User: The target is a bacterial adenosylcobinamide kinase: MMNTHRIAQLPVKKLVIGGCRSGKSRYAEQWVAQNFSDKVFVATLEARNDAEMDQRIALHRQSRGIGWLTVEEPLDLAGVLDKNQTGSEVFLVDCLTMWLTNMMMQDFSDEKIQGEVARLCKTVATLDTSVVLVANEVGLGIVPESPLGRRFRDLAGWTNQQMALVCEQVVFVAAGLPLRLKG

The starting minibinder is: NDDPDDLQAGYRAEEEDGKTYYDYLILDKNRKVIEQGVTTDPKEFAELKKKYPKRISDKQLFFLIIMKIIL

Structure prediction before any mutation:
Amino acid sequence: MMNTHRIAQLPVKKLVIGGCRSGKSRYAEQWVAQNFSDKVFVATLEARNDAEMDQRIALHRQSRGIGWLTVEEPLDLAGVLDKNQTGSEVFLVDCLTMWLTNMMMQDFSDEKIQGEVARLCKTVATLDTSVVLVANEVGLGIVPESPLGRRFRDLAGWTNQQMALVCEQVVFVAAGLPLRLKG
Amino acid sequence: NDDPDDLQAGYRAEEEDGKTYYDYLILDKNRKVIEQGVTTDPKEFAELKKKYPKRISDKQLFFLIIMKIIL
Repeated sequence: MMNTHRIAQLPVKKLVIGGCRSGKSRYAEQWVAQNFSDKVFVATLEARNDAEMDQRIALHRQSRGIGWLTVEEPLDLAGVLDKNQTGSEVFLVDCLTMWLTNMMMQDFSDEKIQGEVARLCKTVATLDTSVVLVANEVGLGIVPESPLGRRFRDLAGWTNQQMALVCEQVVFVAAGLPLRLKG
Repeated sequence: NDDPDDLQAGYRAEEEDGKTYYDYLILDKNRKVIEQGVTTDPKEFAELKKKYPKRISDKQLFFLIIMKIIL
């Protein structure tokens, strides 16, 4: 017979979405820091030989403060969550949209990308550790003028929909202010 | 102030429904995007390639196009 105490301790699965410069990452980081002590930041944007981008990555890491471990994983998100769940209270994945970009840069087909999204969603749904994921909302913007841009927009929208299905909390951040969409 | 021969450009062509789309980005010497867009006009694209002969890598172009949408 299941113990009701165990049901009340279920891990949090939360998706935070927003537009460019919405404050979504700051909201997600602050929410995680307010609710957990031992935190793992999973960065999908890795350091590169591009001084401007590398400086942005370093400044963002520095701003997170005490109690964060940073793991860089541009491609195998499901694998990194499985490997690192012991000893941490929460993962903050920032962001799914860059993860999608990384897969497209590897010339993954739409079918392969969709398979990787399904695998990540299954991992998030079943993981005993809390997971907060950040993603861009790109569908409210101007329609991209090129096939590459339209493909990206469509895959990003689909990915957000799939992740929202397995997360019990979904928040849309606009102008630094959270709007609860689910949960 | 920047000489076009010192600027770098990324160019990408792709096909959809029998139509060619030409993506382009122009970077200054500090690697900031100063011009970007998409054209279906091959004459306009040819003029851009002639004006800005130095190229960035195809991977750098891909990354910059997508980062425009994200950031």

All structures and binding outcomes here are computed predictions, and none has been measured.

The first design makes the replacement E14K in the binder. What happens?

Expert: The binder's Glu14 packs against the target's Pro147 and Leu148 and hydrogen-bonds to the Leu148 backbone. The replacement is expected to reduce affinity, so the starting design remains the reference. No reliable binding arrangement emerges, but lysine probably cannot stand in for a carboxylate that accepts a backbone hydrogen bond.

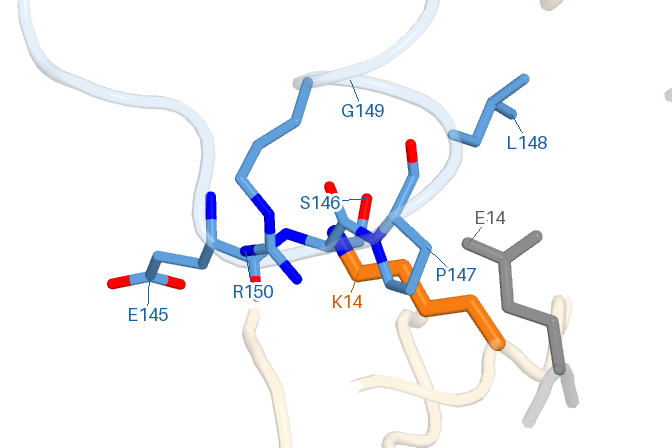
E14K is overlaid on the earlier pose near target residues Glu145 to Arg150, with the old side chain gray, the new one orange and the target blue. The close-ups each come from a single predicted structure, whose polar contacts are dashed; the text counts only contacts that most of the models share.

User: What about L71Q, at the binder's C-terminus?

Expert: Leu71 rests against the target's Met53. Glutamine is predicted to boost binding, and this design becomes the reference. Gln71 only grazes the target's Cys20 and Arg56, while the binder's Ile69 gains contact with Gly149. A polar residue may suit this exposed end better.

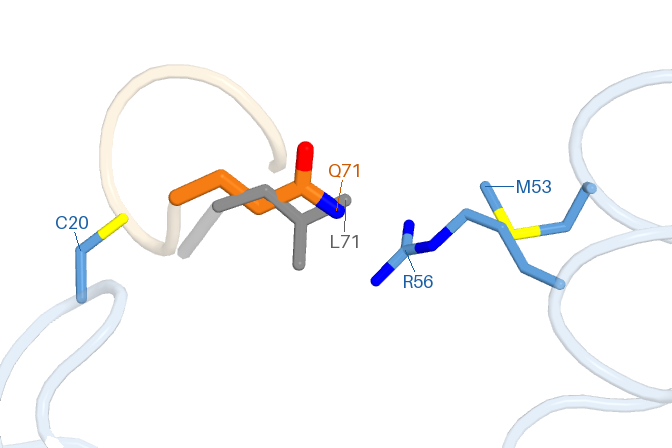
L71Q is shown with the target's Cys20, Met53 and Arg56.

User: And E16M together with I70T?

Expert: Glu16 touches the target's Pro147 and forms a salt bridge with Arg150. Ile70, in the binder's second helix, packs against the target's Thr97 and Phe152, and its backbone hydrogen-bonds to Asn136. The pair is predicted to diminish binding and is dropped. The complex cannot be modelled with confidence; losing the charge, shrinking the hydrophobic side chain, or both could be responsible.

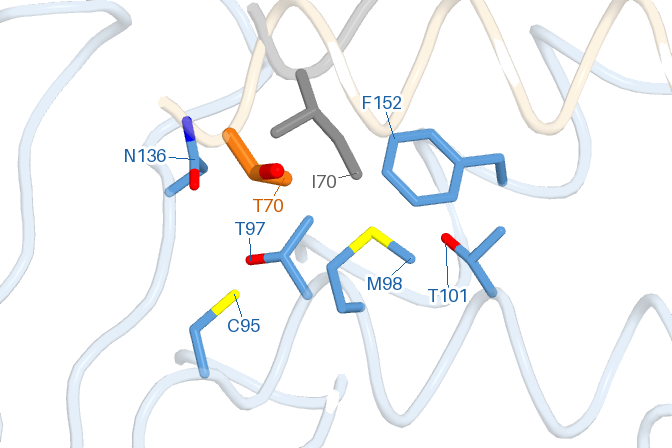
I70T is shown with target residues including Thr97, Asn136 and Phe152.

User: How do Q36S and D58N fare?

Expert: Neither Gln36, in the binder's third strand, nor Asp58, in its second helix, consistently touches the target. Together the replacements are expected to enhance affinity, and both enter the reference. The new residues also stay clear, while Ile69 loses the target's Val138 and Ile70 its hydrogen bond to Asn136. The contacts do not explain the gain.

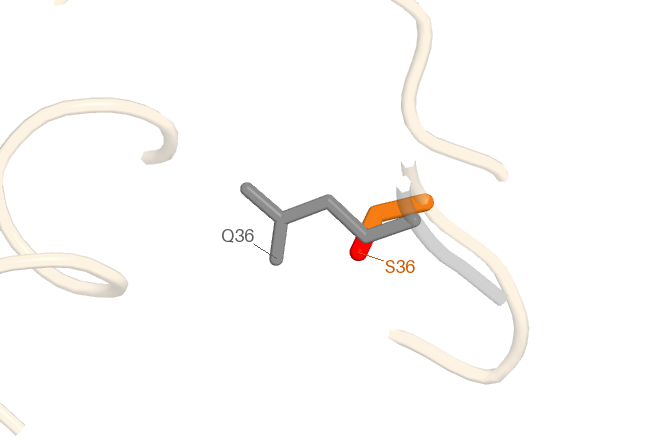
Q36S is shown, with no target residue near enough to draw.

User: What follows from E16I with F62Y?

Expert: Glu16 pairs with the target's Arg150, and Phe62, in the second helix, lies against its Met104, Met105 and Leu148. This design is expected to reduce affinity sharply, so the reference stands. Tyr62 keeps those neighbors, but Ile16 retains only Pro147, and the binder's Glu14 loses its backbone hydrogen bond. A weakened hold on the target loop is a plausible cause, though the new hydroxyl may contribute.

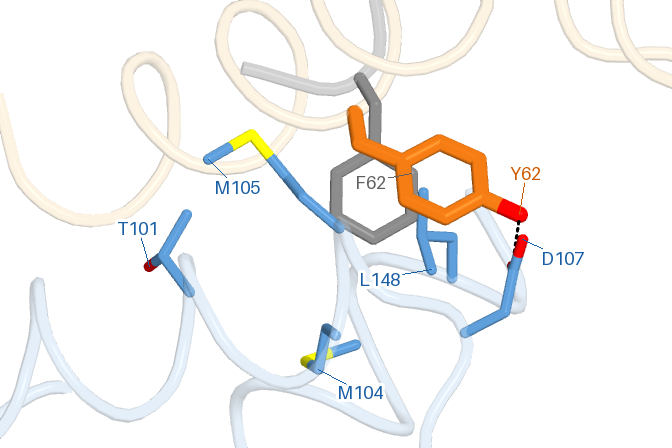
F62Y is shown with target residues including Met104, Met105 and Leu148.

User: What does Y21K do?

Expert: Tyr21, in the binder's second strand, packs against the target's Pro147. Lysine is predicted to diminish binding and is not kept. It still reaches Pro147, but brings a positive charge close to the target's Arg150. Repulsion and the loss of a flat ring against proline probably both matter.

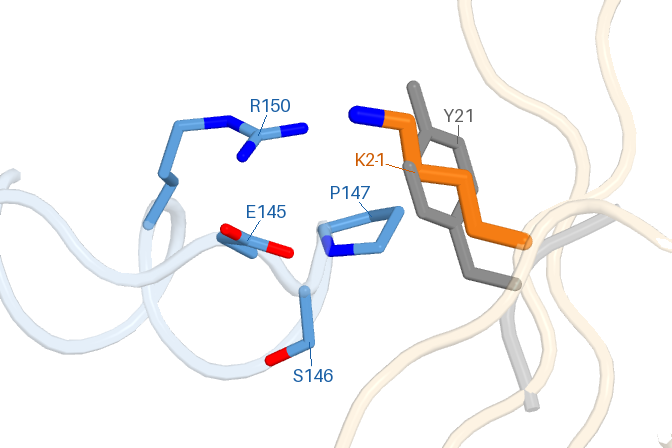
Y21K is shown with the target's Glu145, Ser146, Pro147 and Arg150.

User: Suppose we combine D3S and F62R?

Expert: Asp3 sits in a binder loop without lasting target contact, while Phe62 covers the target's Met104, Met105 and Leu148. The combination is predicted to boost binding and becomes the reference. Ser3 stays clear. Arg62 still packs against Met105 and Leu148, and adds a salt bridge to Asp107 and a hydrogen bond to the Met104 backbone. A long chain with a charged tip seems suited to this edge of the hydrophobic patch, although its effect is not isolated from D3S.

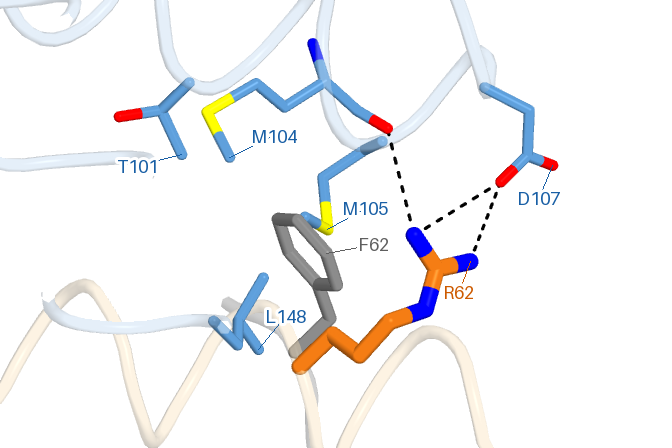
F62R is shown with target residues including Met104, Met105, Asp107 and Leu148.

User: How does E14W compare?

Expert: Glu14 holds the target's Pro147 and Leu148 through packing and a backbone hydrogen bond. Tryptophan is expected to reduce affinity, so glutamate stays. Trp14 lies against Ser146 and Pro147 without that bond, and the binder's Arg12, Glu16 and Tyr21 lose packing on the same loop. As with lysine, the missing acceptor may matter, and the bulky ring may also displace its neighbors.

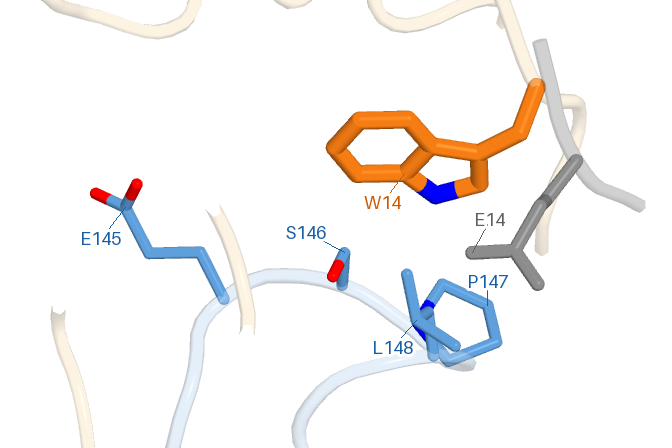
E14W is shown with the target's Glu145, Ser146, Pro147 and Leu148.

User: What is the prediction for L61T?

Expert: Leu61 is in the second helix and has no persistent target contact. Threonine is expected to enhance affinity and joins the reference. It also stays off the target, but the binder's Tyr21 gains contact with Ser146, and Ile66 with Leu148. Any benefit is presumably indirect, perhaps through how the helix settles.

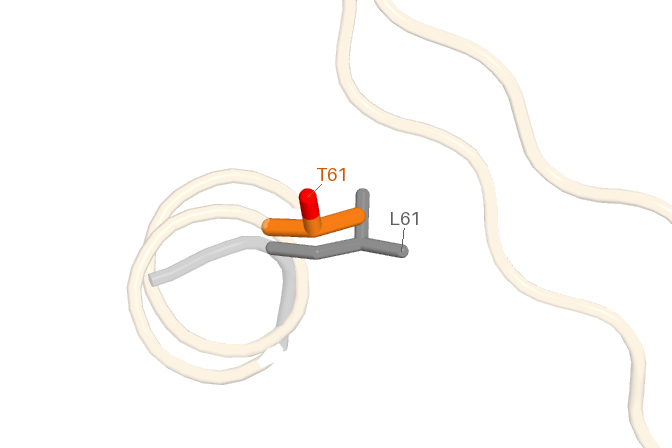
L61T is shown, with no target residue within drawing range.

User: And the neighboring replacements R62K and F63Y?

Expert: Arg62 touches the target's Met105 and Leu148 and pairs with Asp107, while Phe63 packs against its Arg48, Thr101 and Met105. The design is predicted to boost binding, and both replacements are carried forward. Lys62 preserves the packing and salt bridge and hydrogen-bonds to the Met104 backbone. Tyr63 keeps Thr101 and Met105 but leaves Arg48. The charge and ring may simply fit better this way; neither replacement can take the credit alone.

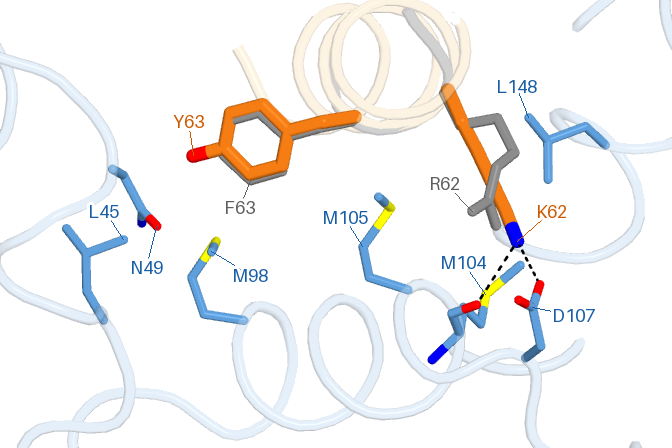
R62K and F63Y are shown with target residues including Met104, Met105, Asp107 and Leu148.

User: What about R12I?

Expert: Arg12, in the first strand, packs against the target's Leu148. Isoleucine is predicted to diminish binding, leaving the reference unchanged. It hardly reaches Leu148, and the binder's Lys62 loses its hydrogen bond to Met104. Reach appears more useful here than hydrophobicity alone.

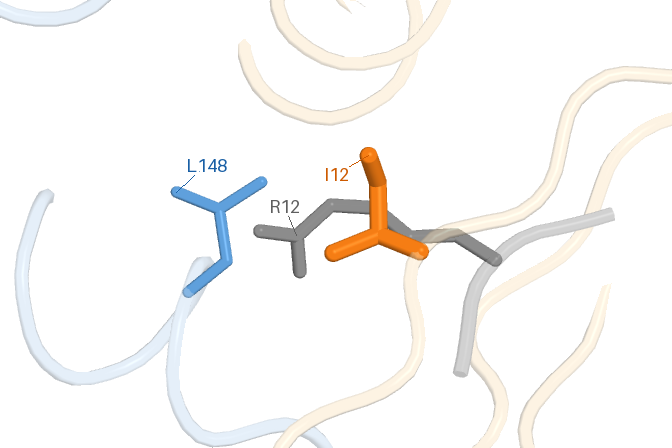
R12I is shown beside the target's Leu148.

User: Does Q71R make a difference?

Expert: Gln71 only brushes the target's Cys20, Met53 and Arg56. Arginine is expected to leave affinity about the same and is not adopted. It forms salt bridges with the target's Asp50 and Glu52, and further contacts appear nearby. Exposed charge pairs may barely repay the cost of shedding water and fixing a flexible terminus.

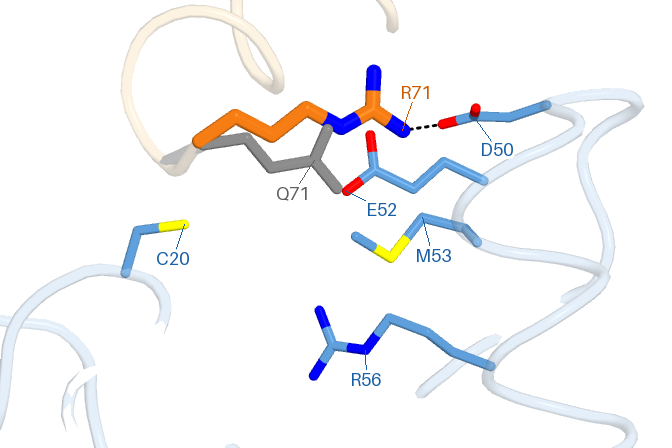
Q71R is shown with the target's Cys20, Asp50, Glu52, Met53 and Arg56.

User: What happens with E14R plus K62M?

Expert: Glu14 hydrogen-bonds to the target's Leu148 backbone, while Lys62 engages Met104, Met105, Asp107 and Leu148. Together the replacements are predicted to diminish binding greatly, and both are discarded. Arg14 touches Pro147 but loses the bond and approaches the target's positive Arg151. Met62 retains only Leu148. Polar attachments disappear at both sites, which probably explains the size of the drop.

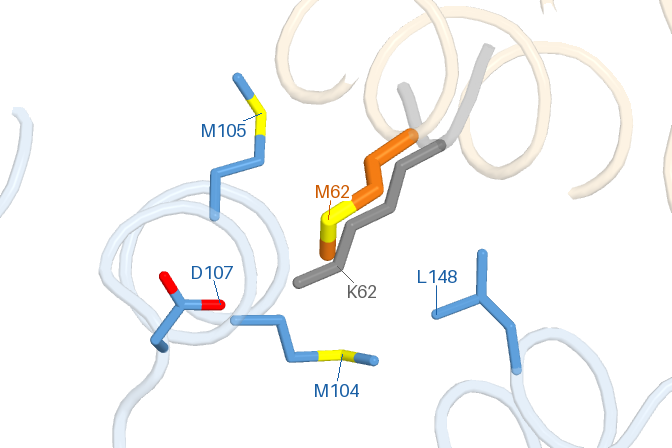
K62M is shown with the target's Met104, Met105, Asp107 and Leu148.

User: And Q71N?

Expert: Gln71 has just its light contacts with the target's Cys20, Met53 and Arg56. Binding is predicted to be essentially unchanged, so glutamine remains. The shorter asparagine merely skims Cys20, which suggests that this position tolerates various polar residues without anchoring the complex.

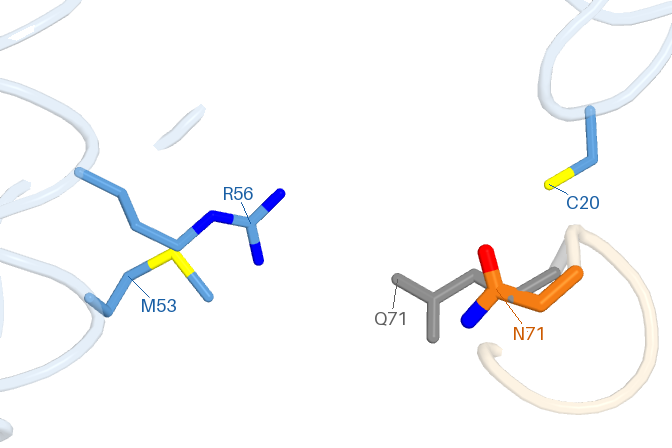
Q71N is shown with the target's Cys20, Met53 and Arg56.

User: How about I66D with I69Y?

Expert: Both sit in the second helix. Ile66 packs against the target's Thr101, Met104, Leu148 and Phe152, and Ile69 against Pro144, Gly149 and Phe152. The pair is expected to reduce affinity severely and is set aside. No dependable pose is found. Aspartate would bury a charge among hydrophobic residues and tyrosine may crowd its site, but their effects cannot be separated.

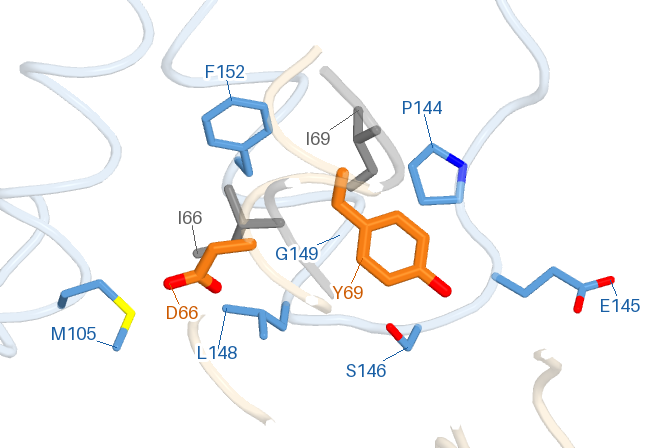
I66D and I69Y are overlaid on the earlier pose near target residues including Pro144, Leu148, Gly149 and Phe152.

User: What do D23S and V38Y do together?

Expert: Asp23, in the second strand, hydrogen-bonds to the target's Ser146, and Val38, in the third, touches Glu145 and Ser146. Little change in affinity is expected, and the reference is retained. Ser23 just grazes Ser146, while Tyr38 packs against Glu145. Either this margin is forgiving or the replacements offset each other.

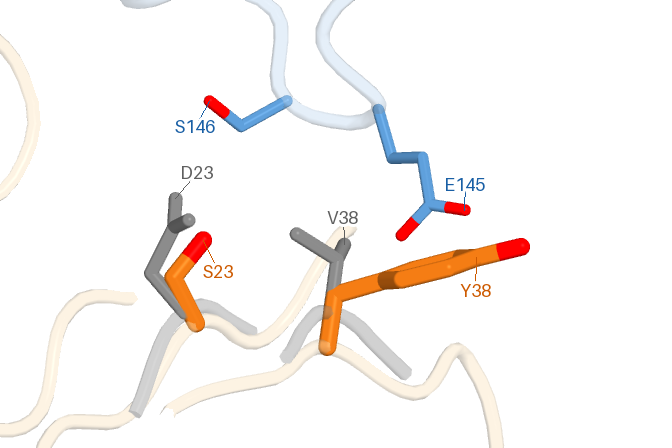
D23S and V38Y are shown with the target's Glu145 and Ser146.

User: What about Y63E?

Expert: Tyr63 lies against the target's Thr101 and Met105. Glutamate is predicted to diminish binding, so tyrosine stays. Glu63 keeps Met105 and gains a salt bridge with Arg48, but loses Thr101. The charge pair apparently cannot make up for the ring's packing.

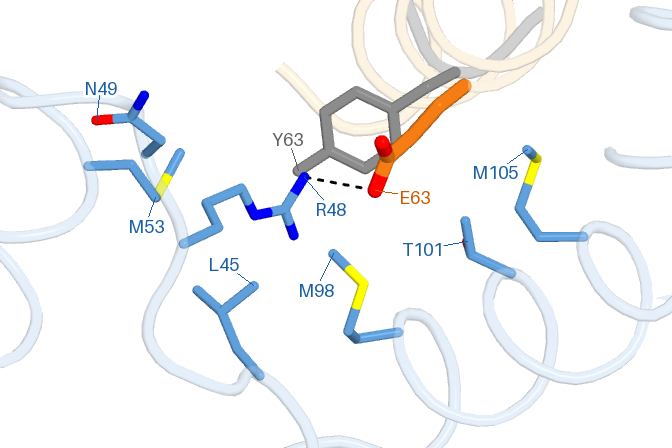
Y63E is shown with target residues including Arg48, Thr101 and Met105.

User: Which design is best overall?

Expert: It carries D3S, Q36S, D58N, L61T, F62K, F63Y and L71Q, which together are expected to enhance affinity greatly over the start, with a confidently modelled interface. Its sequence is: NDSPDDLQAGYRAEEEDGKTYYDYLILDKNRKVIESGVTTDPKEFAELKKKYPKRISNKQTKYLIIMKIIQ

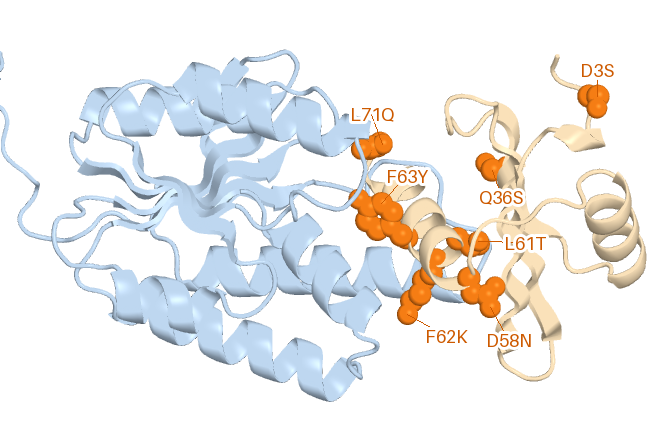
The final complex shows the target in pale blue, the binder in pale orange and the changed side chains as orange spheres.

User: What does this target want from a binder?

Expert: The predictions favor a hydrophobic helix face, with the binder's Ile65, Ile66, Met67, Ile69 and Ile70 covering the target's surface around Met98, Leu148 and Phe152, although none is tested alone. Beside it, they favor an aromatic ring at binder position 63 and a long positive side chain at 62 that reaches the target's Asp107.

On the binder's strands, they favor Glu14 for the target's Leu148 backbone, Glu16 for Arg150, Tyr21 against Pro147 and the long Arg12 against Leu148. Binder position 71 does best with a polar residue, while 23 and 38 appear more flexible.

The predictions argue against positive charges near the target's Arg150 and Arg151, bulk at binder position 14, and acidic residues on the helix's packing face. An extra salt bridge alone does not guarantee better predicted binding.